The target was an ArsR family transcriptional regulator.

Target sequence: MSESVYKALADATRRRILKLLGERPMTAGEIAEKFSLAKSTLSGHFMVLKNADLIQEERRGATIVYSLNLSVVDETMAALMDLFKVGKSSSMEEPELS

Starting binder: SEERFLSGLTKEEYREREQNIKTPLDLMDSIKYSVYELPPGTEEKFKEFGEFVRENRDLPPEEAAEKLREFYREKNPEGLEEAEILIRIFEEMQ

Predicted starting complex, target first:
Amino acid sequence: MSESVYKALADATRRRILKLLGERPMTAGEIAEKFSLAKSTLSGHFMVLKNADLIQEERRGATIVYSLNLSVVDETMAALMDLFKVGKSSSMEEPELS
Amino acid sequence: SEERFLSGLTKEEYREREQNIKTPLDLMDSIKYSVYELPPGTEEKFKEFGEFVRENRDLPPEEAAEKLREFYREKNPEGLEEAEILIRIFEEMQ
């Protein structure tokens, strides 16, 4: 998992944006309204999320709709589980085979 | 509602932890709670990391970073590089 993904997840606002988009795709205006933030403030967060490939955009006329990039999000969640699953395993022993 | 997250924290406790990033452990802990929507039983899989954070969260940032490296070196060597990345990200946030 790339450093850009960890950078994207380091900010609480970006994690909340991702959670919101997990419910449905949204425009920048819809997201700005949920956070009571200016669109200009949110554009920096969208840039970081796009650089990490966690979100994608689709232009619909004069409007941009944001959605999760589900394959990247799924890979990210799996990597986070591996990162935080420390010391204990559900299996007793898994010998290494070559 | 006032139901706990899968991680055992209320929404208020979760928000408090997001706002109190004083060490690299706090950063990783806040990201850990972003995965609380995974399948049931996920929180139990993270128990040892959670205990480690709880035992060390009051350390100075530099000592917390070294404890984190030590923890991953011993308990999850494959995750050490990611832990180092997160330490660096925390330091850049300062």

All structures and outcomes here were computed, and none has been tested experimentally.

The first variant carried K32Y in the binder's second helix, where the lysine lay against target F84. It was predicted to bind more loosely than its parent, the starting design. The tyrosine still met F84, but binder E48 lost touch with target V86. A flexible, positive side chain may have suited this spot better than a ring.

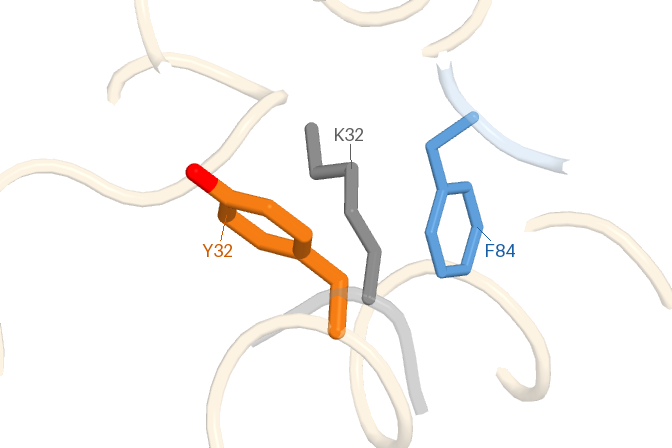
K32Y beside target F84, with the old side chain gray, the new one orange and the target's residues blue. In every panel, a dashed line is a polar contact in that particular model; some don't hold up in repeat predictions, and the text doesn't count them.

S30W and I85H replaced a serine hydrogen-bonded to target R15 and an isoleucine resting on target E3 and Y6. Following these swaps, the modelled complex showed severely impaired binding. The binder could not be placed reliably. Crowding by tryptophan and poorer packing by histidine were both plausible causes.

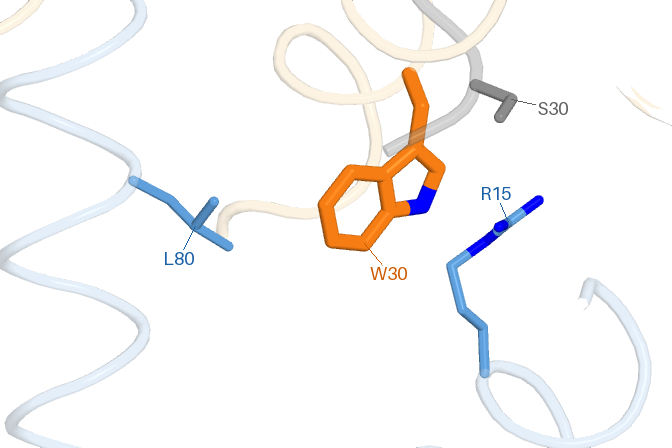
S30W overlaid on the parent's pose, near target R15 and L80.

S30Q changed the same serine, alongside N76V, which replaced a loop asparagine that hydrogen-bonded to the backbone of target D82 and L83 and touched V86. With both in place, the binder was predicted to fall far short of the parent. Glutamine kept the R15 bond, valine kept only the V86 contact, and binder E82 reached target L83. Valine's side chain cannot hydrogen-bond, making the lost backbone bonds the likelier cause, though neither swap was tested alone.

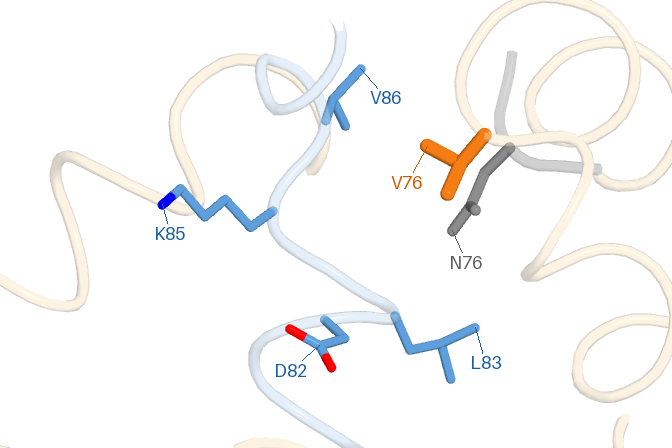
N76V with target D82, L83, K85 and V86.

L38Y altered a loop leucine that leaned on target M77. Relative to the parent, predicted affinity rose, and this variant became the new parent. Tyrosine spanned target M77 and M81, while binder P39 gained contact with M81 and binder F49 with target V86. Methionines pack well against aromatic rings, which probably contributed.

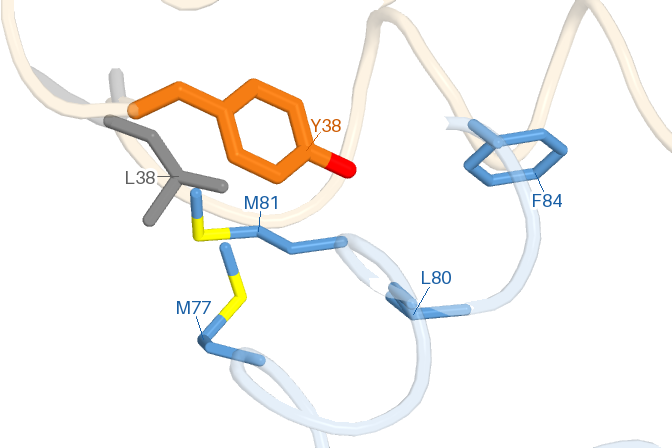
L38Y with target M77, L80, M81 and F84.

F49N, in the binder's third helix, removed a ring that sat against target F84 and V86. The swap made computed binding much weaker. Asparagine reached only F84, and target L83 lost both its contact with binder M28 and its hydrogen bond from binder N76. A small polar residue apparently loosened the surrounding hydrophobic cluster.

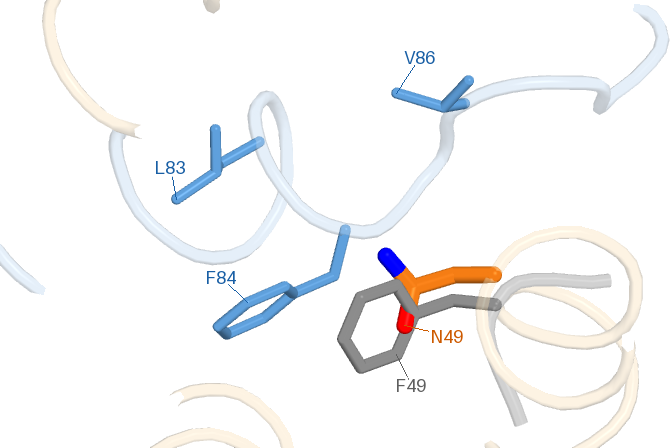
F49N with target L83, F84 and V86.

Y38L returned the tyrosine on target M77 and M81 to leucine, while G79I enlarged a fifth-helix glycine that grazed target L83. The binder ended up with far worse predicted binding. No dependable arrangement of the complex emerged. The reversion presumably surrendered the earlier gain, and isoleucine may not have fitted the glycine's space.

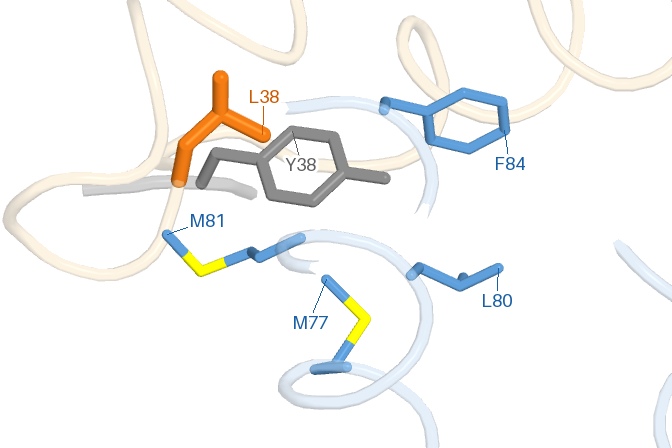
Y38L overlaid on the parent's pose, near target M77, L80, M81 and F84.

Y72M replaced a fourth-helix tyrosine that both pressed against target L83 and hydrogen-bonded to its backbone. This variant was expected to hold the target more loosely. Methionine only brushed L83, suggesting that a flexible hydrophobic chain could not stand in for the ring and its hydroxyl.

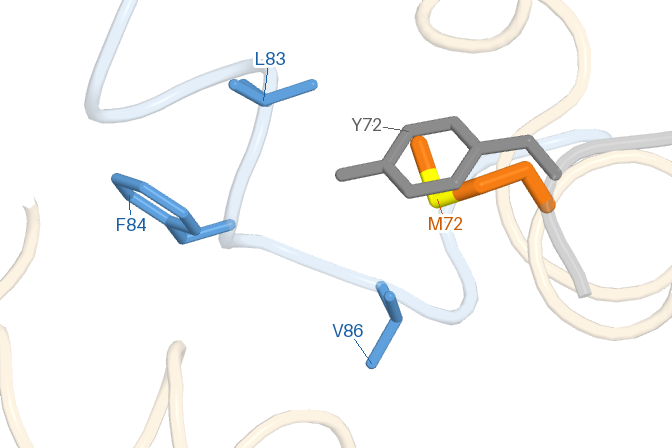
Y72M with target L83, F84 and V86.

Y38M and Y72F changed two tyrosines, one covering target M77 and M81, the other bonded to target L83. Following the pair, the complex showed greatly impaired binding in the prediction. Binder M38 touched only M77, and binder F72 lay against target L83 and V86 without the hydrogen bond. Binder P39 and F49 also lost their respective contacts with M81 and V86. Reduced methionine coverage and the missing hydroxyl could both have mattered.

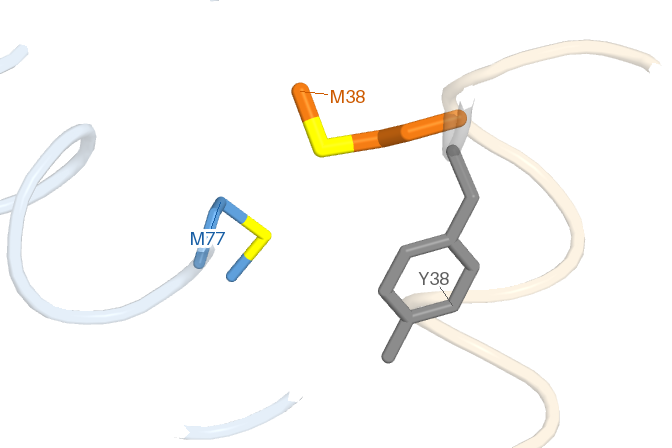
Y38M beside target M77, with the parent overlaid on the variant's pose.

Y38I put a branched aliphatic residue where the tyrosine spanned target M77 and M81. With it in place, the binder was predicted to underperform the parent. Isoleucine made only glancing contact with M81, probably because it lacked the ring's reach and broad face.

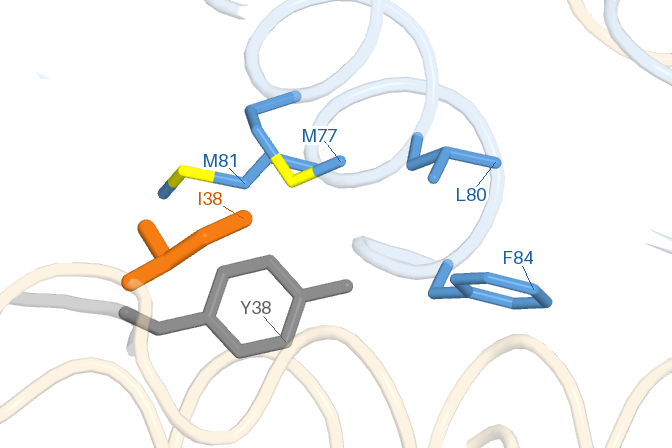
Y38I with target M77, L80, M81 and F84.

L27I changed a second-helix leucine that rested on target A10. Computed affinity was lower than the parent's. Isoleucine still met A10, so the contacts did not explain the loss. Branching closer to the backbone may have fitted the helix less comfortably.

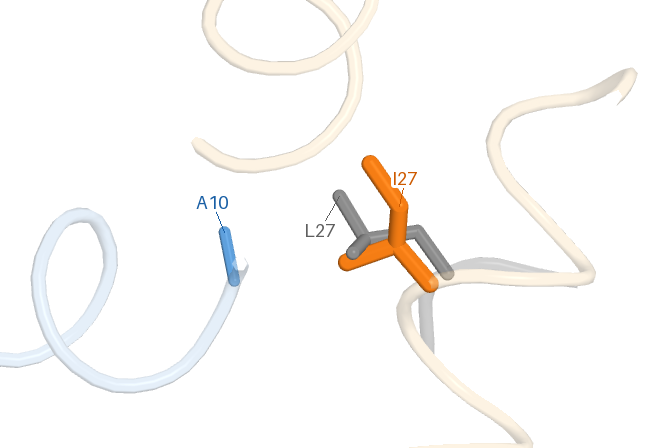
L27I beside target A10.

The same L27I swap, opposite target A10, was then paired with Y36I, at a loop tyrosine touching target M77. This binder ended up binding far worse than the parent in the model. Binder I27 kept A10 and I36 shifted to target L80 and F84, while binder Y38 lost M77 and P39 lost target M81. Since L27I alone cost less, Y36I probably added to the damage by rearranging the loop.

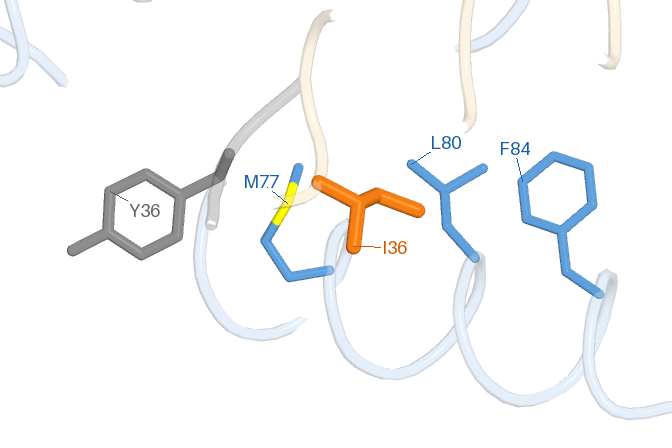
Y36I with target M77, L80 and F84.

F71Y and I85E altered a phenylalanine lying on target V86 and the isoleucine on target E3 and Y6. The variant was predicted to bind much more loosely. Binder Y71 scarcely reached V86, and binder F49 lost it. Glutamate kept the isoleucine's contacts but brought a negative charge close to E3. Repulsion and poorer packing around V86 were both plausible, and their shares could not be separated.

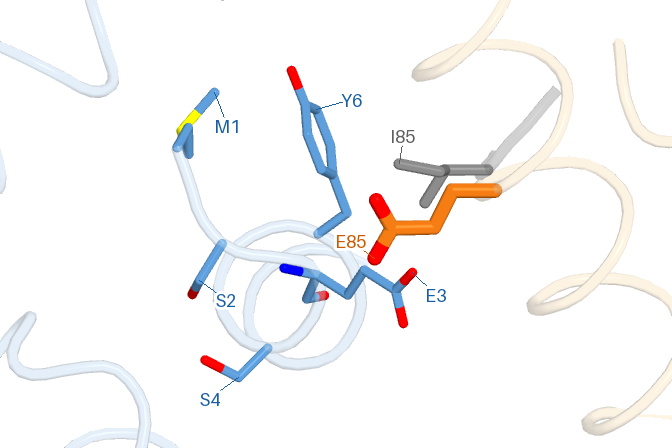
I85E at the target's N-terminal end, including E3 and Y6.

E48Q neutralized a third-helix glutamate that lay against target V86. Following this swap, the modelled complex showed impaired binding. Glutamine still touched V86, but binder F49 no longer did, and binder Y38 lost target M77. The charge may have helped position neighboring residues, though no salt bridge to the target accounted for it.

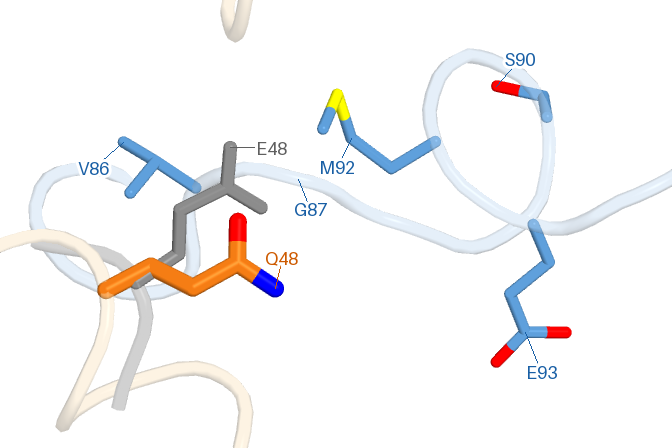
E48Q with target V86, G87, S90, M92 and E93.

Y72K put lysine in place of the tyrosine that held target L83 through packing and a backbone hydrogen bond. With this swap, the binder was expected to underperform the parent by a wide margin. Its position on the target became uncertain. A charge was probably harder to accommodate in these hydrophobic surroundings than methionine had been.

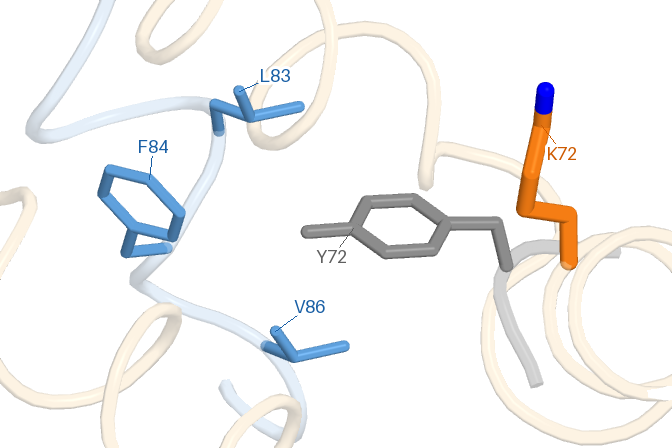
Y72K overlaid on the parent's pose, near target L83, F84 and V86.

K32R changed the lysine on target F84, and E92N changed a fifth-helix glutamate with no consistent target contact in the parent. Predicted affinity was raised, and this variant became the parent. Arginine stayed on F84, and asparagine found no stable partner. Binder Y36 gained hydrogen bonds to the backbone of target M77 and M81, plus packing against L80, while binder Y38 left both methionines and P39 left M81.

The new grip of Y36 may have outweighed those losses. Removing the glutamate, which had been near target E3 in the starting design, might also have eased repulsion. Neither swap could be credited alone.

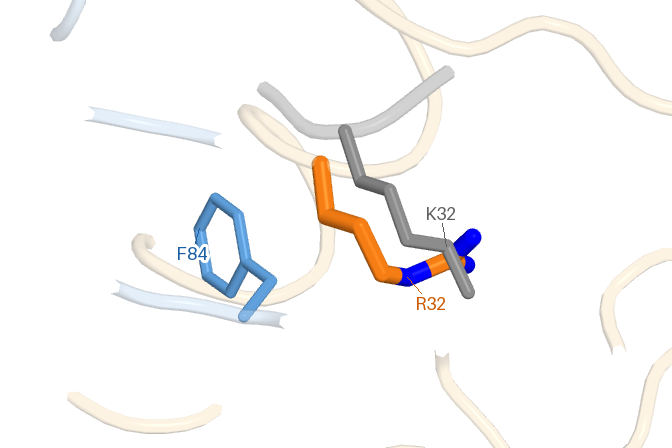
K32R beside target F84.

I89M replaced a fifth-helix isoleucine seated against target Y6 and K7. Relative to the parent, computed affinity fell sharply. Methionine touched the same residues, leaving no clear explanation in the contacts. The more rigid, branched isoleucine may have fitted that surface more closely.

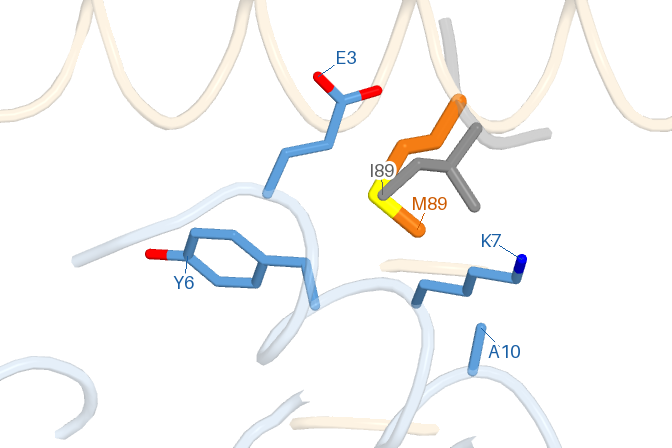
I89M with target E3, Y6, K7 and A10.

S30Y and Y38K changed a serine that now only skimmed target R15 and a tyrosine that now rested on target E96. Together they made predicted binding much weaker. The complex was too uncertain for its contacts to be read. Bulk at binder position 30 was a suspect, as with tryptophan earlier, but losing the ring at 38 could also have been responsible.

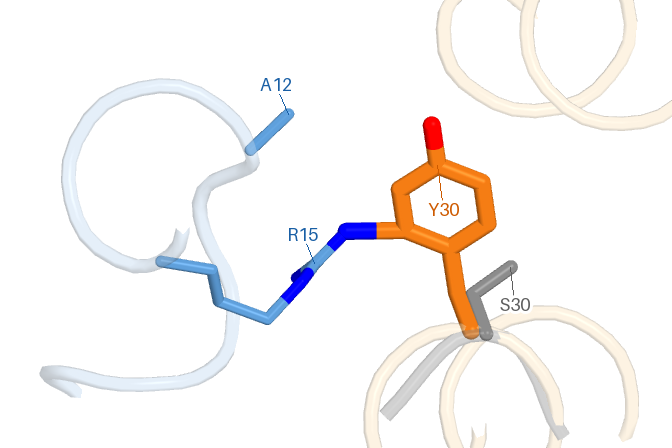
S30Y with target A12 and R15.

The best design overall carried L38Y, K32R and E92N: SEERFLSGLTKEEYREREQNIKTPLDLMDSIRYSVYEYPPGTEEKFKEFGEFVRENRDLPPEEAAEKLREFYREKNPEGLEEAEILIRIFENMQ

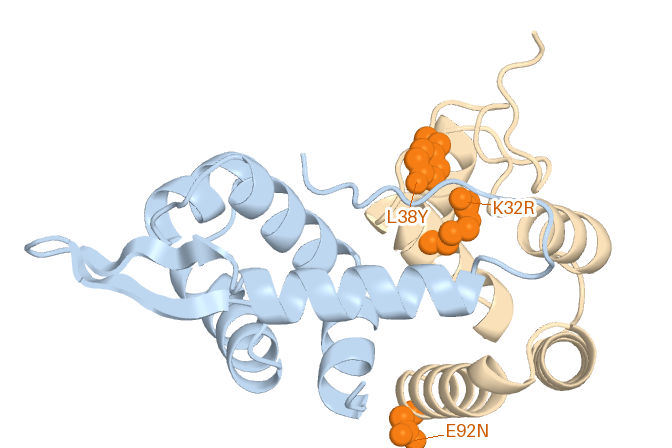
The final complex, with the target pale blue, the binder pale orange and the side chains changed by L38Y, K32R and E92N as orange spheres.

The predictions favored hydrophobic cover for the target's stretch from M77 to V86, supplied by binder M28, I31, V35, F46, F49 and F71. They also favored side chains able to hydrogen-bond to that stretch's backbone: tyrosines at binder positions 36 and 72, and asparagine at 76. Tyrosine did best among the residues tried at 38, although its partner changed. Long, positive side chains suited 32, and glutamate was preferred to glutamine at 48.

Toward the target's N-terminus, the preferred binder kept leucine at 27 against target A10 and isoleucines at 85 and 89 around target Y6. Salt bridges, never varied directly, joined binder E18 to target R15 and R16, binder E37 to target K19, and binder R88 to target E3.

The predictions argued against giving up the rings at binder positions 49 and 72, particularly for polar or charged residues. Evidence from paired swaps alone also cautioned against bulk at 30 or 79 and a negative charge at 85. Even conservative swaps at 27 and 89 lowered predicted affinity while keeping the same partners, so shape appeared to matter there as well as hydrophobicity.